# Side-chain edits in a minibinder against a rosid macro domain-containing protein

The target was a macro domain-containing protein from rosids.

Target sequence: MSLELLMTFYLFPLAIHRAAGPELLEACYKVPEVRPGIRCPTGEARITPGFKLPASHVIHTVGPIYNGDSNPAASLKSAYKNSLGVAKENNIKYIAFPAISCGVFGYPFEEAATVAISTVKEFADDLKEVHFVLFSDDIYNVWLNKAKELLQA

Starting binder sequence: QPKSLVIDPKTGKIYEAEEPLAKMVAAIVAEAEDDDEDDEFTRLARRILRRSPKARRNFKRFRRASREERRETLERYGAAALLQLLQQ

This is the structural model for those sequences.
Amino acid sequence: MSLELLMTFYLFPLAIHRAAGPELLEACYKVPEVRPGIRCPTGEARITPGFKLPASHVIHTVGPIYNGDSNPAASLKSAYKNSLGVAKENNIKYIAFPAISCGVFGYPFEEAATVAISTVKEFADDLKEVHFVLFSDDIYNVWLNKAKELLQA
Amino acid sequence: QPKSLVIDPKTGKIYEAEEPLAKMVAAIVAEAEDDDEDDEFTRLARRILRRSPKARRNFKRFRRASREERRETLERYGAAALLQLLQQ
Repeated sequence: MSLELLMTFYLFPLAIHRAAGPELLEACYKVPEVRPGIRCPTGEARITPGFKLPASHVIHTVGPIYNGDSNPAASLKSAYKNSLGVAKENNIKYIAFPAISCGVFGYPFEEAATVAISTVKEFADDLKEVHFVLFSDDIYNVWLNKAKELLQA
Repeated sequence: QPKSLVIDPKTGKIYEAEEPLAKMVAAIVAEAEDDDEDDEFTRLARRILRRSPKARRNFKRFRRASREERRETLERYGAAALLQLLQQ
């Protein structure tokens, strides 16, 4: 049995790069630029090996800055959908997500949970487990309540 | 301390991660929200800034940018692109 995890981050990927080793940074540099200085536009996703991580792959995605995006719900959905699409193409069935855009990017928790869980539901036939790594009791309870509403109602 | 919510989206089963690899990965991801002075990215950035007056000037300009401009720059370029900008 192989456990494959999707880990997504955009900015200073502190703990992820520390755990994966320097090869992860080298692989990120090899991702082609789609425009000068841009390798992964908001809402898009890219994949690399996991290197020294206990996950076989890392999927890199960019979520919206809530108050700086003209349609943050569409951008957030695109980040989840494209990440899951890349996972599907690579036969990844066990995935871990952060709460994309809910930290310093300012996405309201209930709206973000609705987008995340509804999008994961669209990929239900492709997945075995989805893990949401949630950094506080507040956001955990929001995600739990929304998951019950959308998956068990 | 971060918690992991585990979902089987096909059956609708919901539970908390027990002692799987996902809890270790969850702890790693949770640290990505904290300031980490000794990670490899921070050390690489310090080495580049130490060796390049141009990178120091570019970093000073980045720090002076508005909060919104900084967020847009980091969103568009990512950590790897920011390190490349500092090297130029």

All structures and outcomes below were computed, and none has been confirmed by experiment.

## 1. P2R+S4A+Y15F+L82F

This variant was predicted to bind about as tightly as the starting design, which remained the running best. Binder R2 lay against target F135 as the proline had, while positions 4 and 82 contributed little. Y15F removed the hydroxyl and its hydrogen bond to target E129. That bond may be dispensable, although the pose shifted and new packing elsewhere could have compensated.

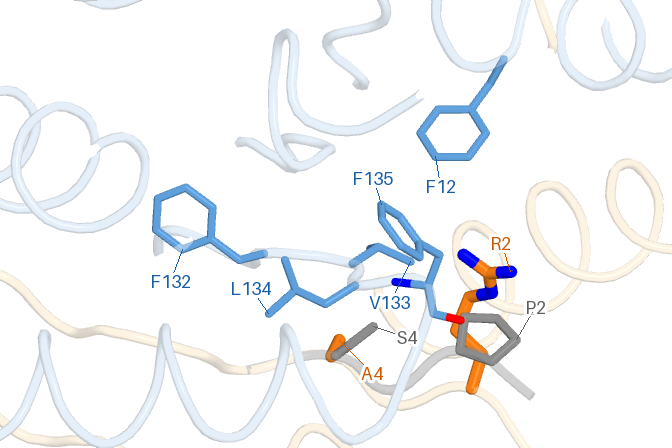
P2R and S4A near target F132, V133, L134 and F135, with old side chains in gray, new ones in orange and target residues in blue. These views use one predicted model apiece and draw its polar contacts as dashes; only those that persist from model to model count as bonds in the text.

## 2. S4T+E16T+F59L+L82T

The binder bearing these edits outperformed the running best in the prediction and replaced it. Where the old residues had made little or no steady contact, T4 packed against target H131, T16 against target Y140 with a hydrogen bond, and T82 against target L53. Threonine favors strands and offers both a methyl and a hydroxyl, which plausibly suited positions 4 and 16. Position 59 stayed off the interface. The pose also moved, so no single edit could be credited.

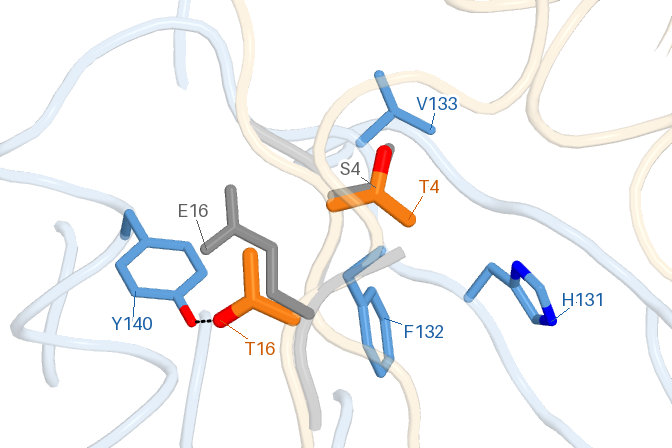
S4T and E16T beside target H131, F132, V133 and Y140.

## 3. G12V+T16I+L86F

These edits were predicted to be highly detrimental, and no reliable complex emerged. In the running best, the backbone of binder G12 had hydrogen-bonded to target Q152, and L86 had touched target I16. Valine may have strained a backbone shape accessible to glycine, while isoleucine at 16 could not preserve the side-chain hydrogen bond to target Y140.

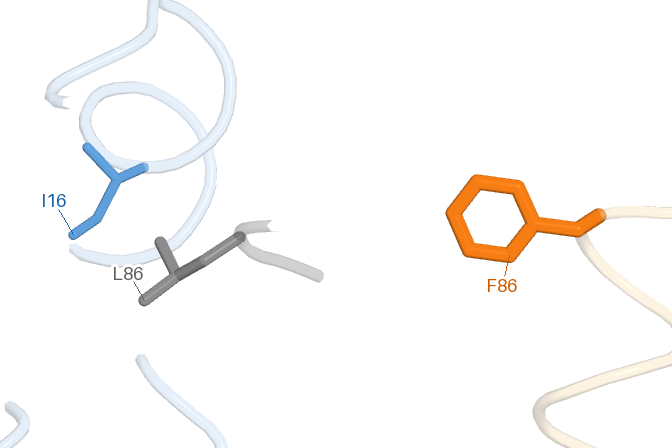
L86F near target I16, with the variant laid onto the earlier design's pose.

## 4. G12Y+Y15D+R76I

It would seem that this set left predicted affinity far lower, with no dependable binding pose. Binder R76 had rested on target Y94 and formed a salt bridge with target E129. R76I removed that positive charge while Y15D replaced a hydrogen-bond partner of E129 with a potentially repulsive acid. The loss of G12 was another possible cause.

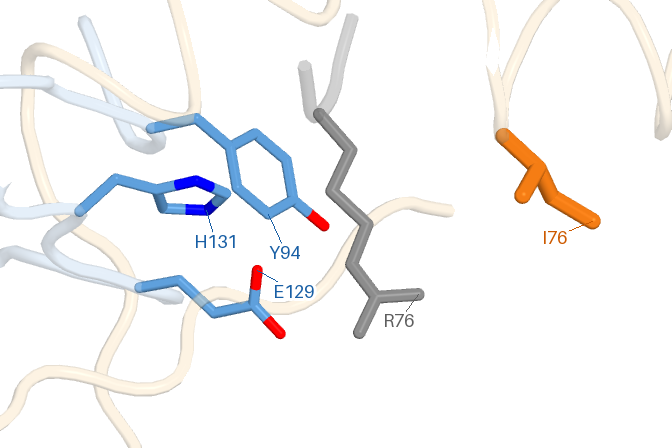
R76I near target Y94, E129 and H131, with the variant superimposed on the earlier pose.

## 5. L5S+A81D

This binder was predicted to be much looser than the running best and could not be placed with confidence. Binder L5 had paired its backbone with target F132 and set its side chain against target Y140, W143 and L144. Serine is too small and polar to fill such a hydrophobic patch. Since A81 had no lasting target contact, L5S was the likelier cause, though aspartate could have disturbed the binder's helix.

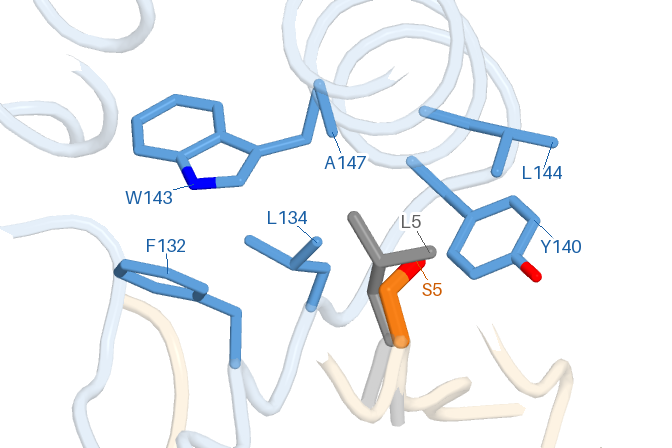
L5S among target F132, Y140, W143 and L144.

## 6. K3A+V6I+Q84N+L86Y

The binder bearing these edits was predicted to perform like the running best and was not retained. Binder A3 lost the salt bridge to target D137 but kept the backbone hydrogen bond to target L134. I6 preserved the packing on target E129 and H131, and position 84 remained marginal. Y86 extended its contacts from target I16 to F12 and P13, perhaps offsetting the loss of both the salt bridge and binder Y15's hydrogen bond.

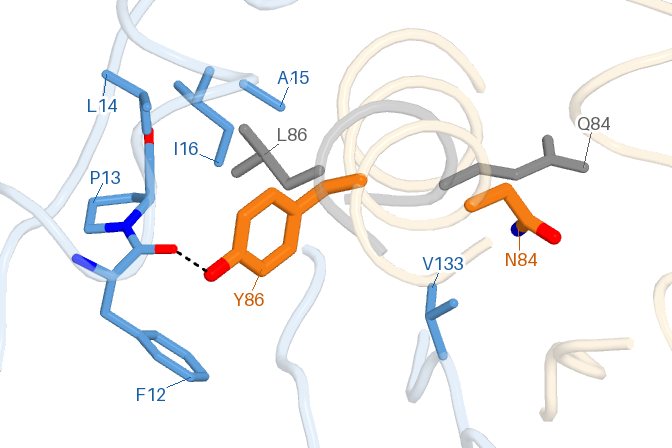
L86Y and Q84N near target F12, P13, I16 and V133.

## 7. K23D+L74V+T82L

These edits were predicted to benefit binding and were carried forward. Binder V74 met target P54, which L74 had not steadily reached, and the restored L82 covered both target L53 and P54. Binder L85 also gained contact with target I16, while position 23 stayed clear of the target. Fuller hydrophobic coverage of the L53–P54 loop was a reasonable explanation, although leucine at 82 had made no steady contact in the starting pose.

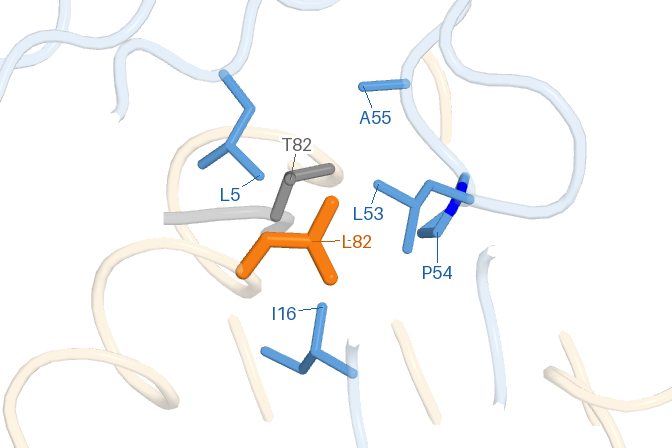
T82L beside target I16, L53, P54 and A55.

## 8. T4N+L5Y+V6H+I14Y

Predicted affinity fell sharply with these edits, and no credible pose remained. Binder residues 4 to 6 had run along the target strand around H131 and F132, while I14 had rested on target A147, K148 and Q152. The tyrosines may have been too bulky for those sites, and asparagine and histidine favor strands less than the residues they replaced.

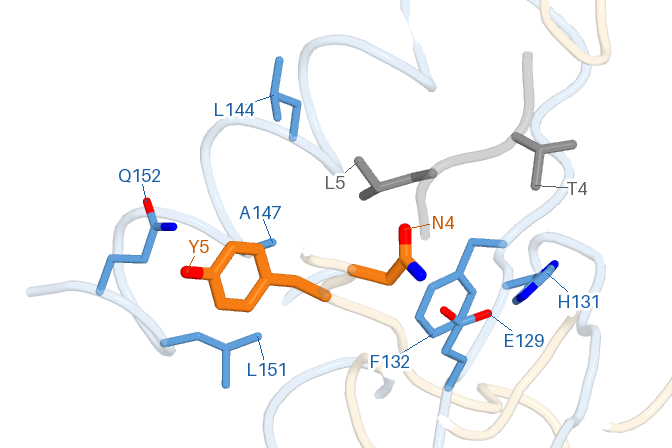
L5Y and T4N near target H131, F132, L144 and A147, with the variant overlaid on the earlier pose.

## 9. V6S+T16W+E40L

This binder was likely far looser than the running best, according to the prediction. Binder S6 traded packing on target E129 and H131 for a hydrogen bond to H131. W16 contacted target L144 instead of Y140, and L40 had no steady contact where glutamate had been marginal. Binder I14 also slipped from target A147 and Q152, and M24 from target P54. The new contacts apparently did not repay these losses.

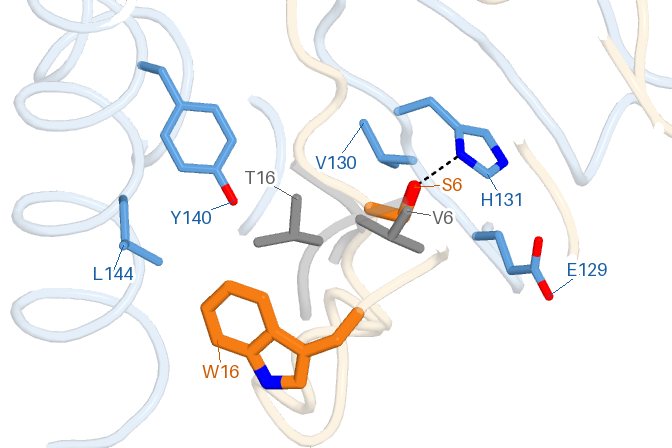
V6S and T16W near target E129, H131, Y140 and L144.

## 10. Y15A+Q84F

The binder bearing this pair fell far short of the running best in the prediction. Binder A15 lost the hydrogen bond to target E129, while F84, like the glutamine, only grazed target V133. Packing on target Y140, P54 and A19 was lost elsewhere. Because the hydrogen bond had also disappeared in variants 1 and 6 without evident cost, the missing ring or the added phenylalanine seemed more likely responsible.

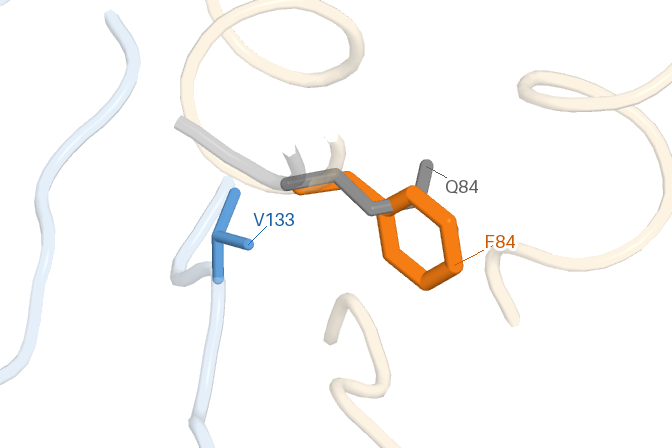
Q84F next to target V133.

## 11. P2V+P9E

This pair was predicted to favor binding and gave the new running best. Binder V2 settled against target F135, which the proline had by then only brushed. E9 gave up contact with target V120 but kept A124 and L127, added K128 and V130, and formed a backbone hydrogen bond with K128. Unlike proline, glutamate has a backbone NH, so the gain may have reflected extended strand pairing more than charge. It came despite binder D8 approaching the like-charged target E129 and binder G12 losing its hydrogen bond.

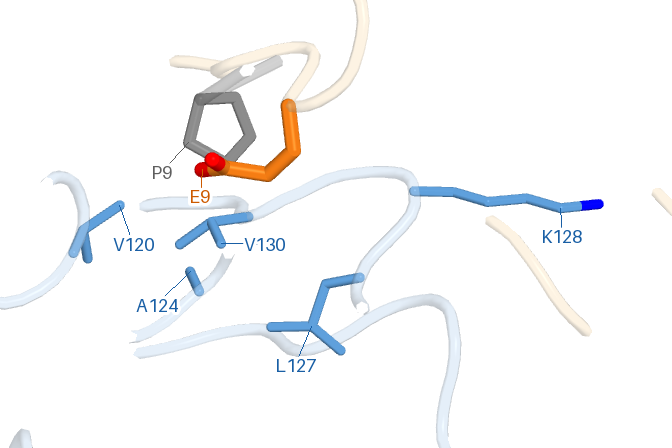
P9E beside target V120, A124, L127, K128 and V130.

## 12. I7E+M24F+L86V

It would seem that these edits left predicted affinity lower. Binder E7 kept its backbone bond to target V130 and its contact with target L151 but no longer packed against target F132. A carboxylate in those nonpolar surroundings was a plausible liability. F24 still met target P54, and V86 touched target P13 instead of F12.

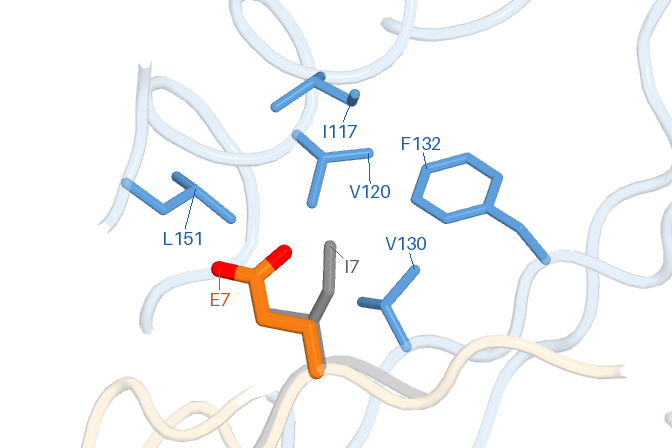
I7E among target V120, V130, F132 and L151.

## 13. V2W+E9F+Y77N+L83Y

This binder was predicted to be far looser than the running best. Binder W2 broadened its contacts, F9 kept the backbone bond to target K128, and Y83 added packing and hydrogen bonds at target L6 and M7. However, N77 lost the tyrosine's contact with target H131, and the hydrogen bonds from binder Y15 and Q87 to target E129 and V133 disappeared. The larger rings may have displaced useful neighbors.

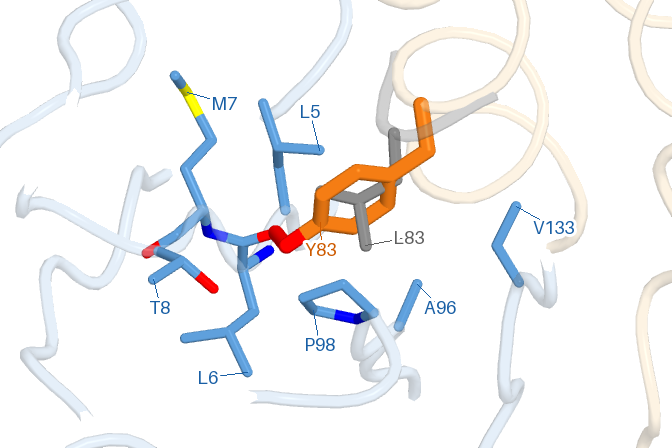
L83Y near target L6, M7, A96, P98 and V133.

## 14. T4V+F41D+E75L+L86E

The binder bearing these edits did far worse in the prediction and adopted no trustworthy pose. Binder F41 had spanned target A19 and P54, and L86 had lain against target F12, so acids at these positions probably opposed nonpolar surfaces. Effects on the packing of binder T4 with target H131 and binder E75 with target Y94 could not be separated out.

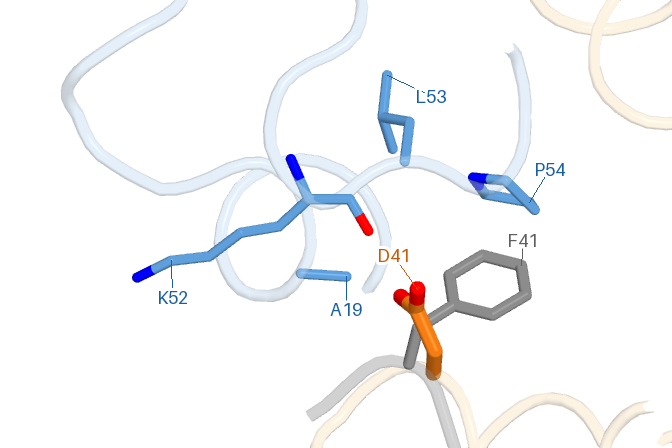
F41D near target A19, L53 and P54, with the variant placed on the earlier pose.

## 15. Y77L+A80V

This pair was predicted to be strongly detrimental. Binder L77 scarcely reached target H131, against which the tyrosine had packed, while V80 kept alanine's contact with H131 and added target V133. Binder L44 also lost target A15. As in variant 13, removing the ring at 77 may have mattered, but valine could equally have crowded the site or weakened the helix.

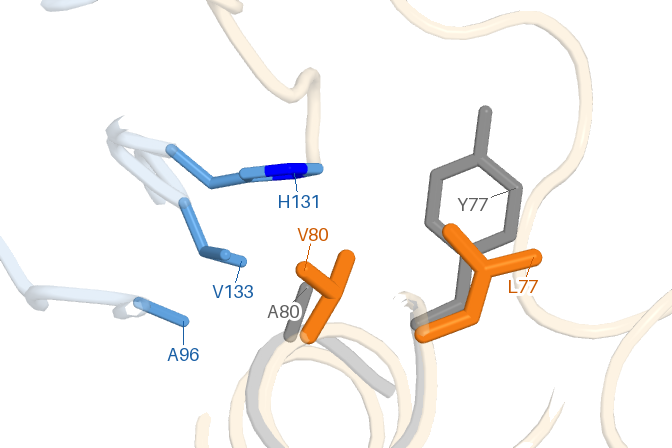
A80V and Y77L beside target A96, H131 and V133.

## 16. K3H+R47E+G78Q+A79K

Predicted affinity was much lower with these edits, and the binder had no well-defined placement. K3H removed the lysine that paired with target D137, a loss tolerated in variant 6. R47E might have been expected to relieve repulsion from target R18. Binder G78 and A79 had lain at the edge of contact with target A55, so long side chains there may have obstructed the helix, but the contacts did not establish a cause.

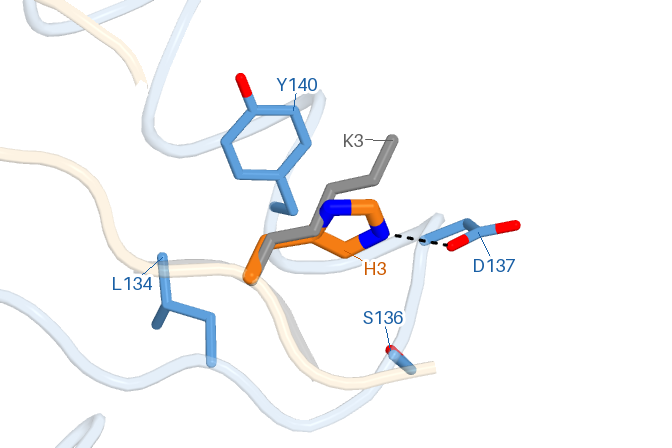
K3H near target L134, S136, D137 and Y140.

## The overall best design

Variant 11 was the best design, with a confidently modelled interface and far better predicted binding than the start. It carried P2V+S4T+P9E+E16T+K23D+F59L+L74V, position 82 having returned to leucine.

Final binder sequence: QVKTLVIDEKTGKIYTAEEPLADMVAAIVAEAEDDDEDDEFTRLARRILRRSPKARRNLKRFRRASREERRETVERYGAAALLQLLQQ

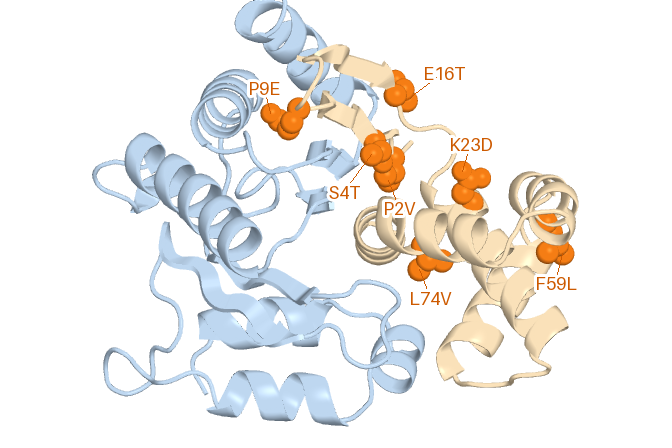
The whole final complex, with the target in pale blue, the binder in pale orange and side chains that differ from the start as orange spheres.

## What the target wants from a binder

The predictions favor a binder strand whose backbone at positions 3, 5, 7 and 9 pairs with target L134, F132, V130 and K128. Aliphatic side chains suit binder positions 5 and 7, facing the hydrophobic surface from target Y140 to L151. The favored strand also has valine at 2, threonine at 4, valine or isoleucine at 6, and a backbone NH at 9. On the neighboring strand, they favor a ring at 15 and threonine at 16 against target Y140.

The binder's helices are predicted to do best with nonpolar residues at 24, 41, 74 and 82 around target P54, leucine at 83 against target A96 to P98, and tyrosine at 77 on target H131. Arginine at 76 complements target E129.

Although edits were never tested singly, the predictions argue against charged or small polar residues at the hydrophobic contacts, replacing binder G12, and enlarging binder positions 78 to 80. Additional contacts were not enough when established packing was lost.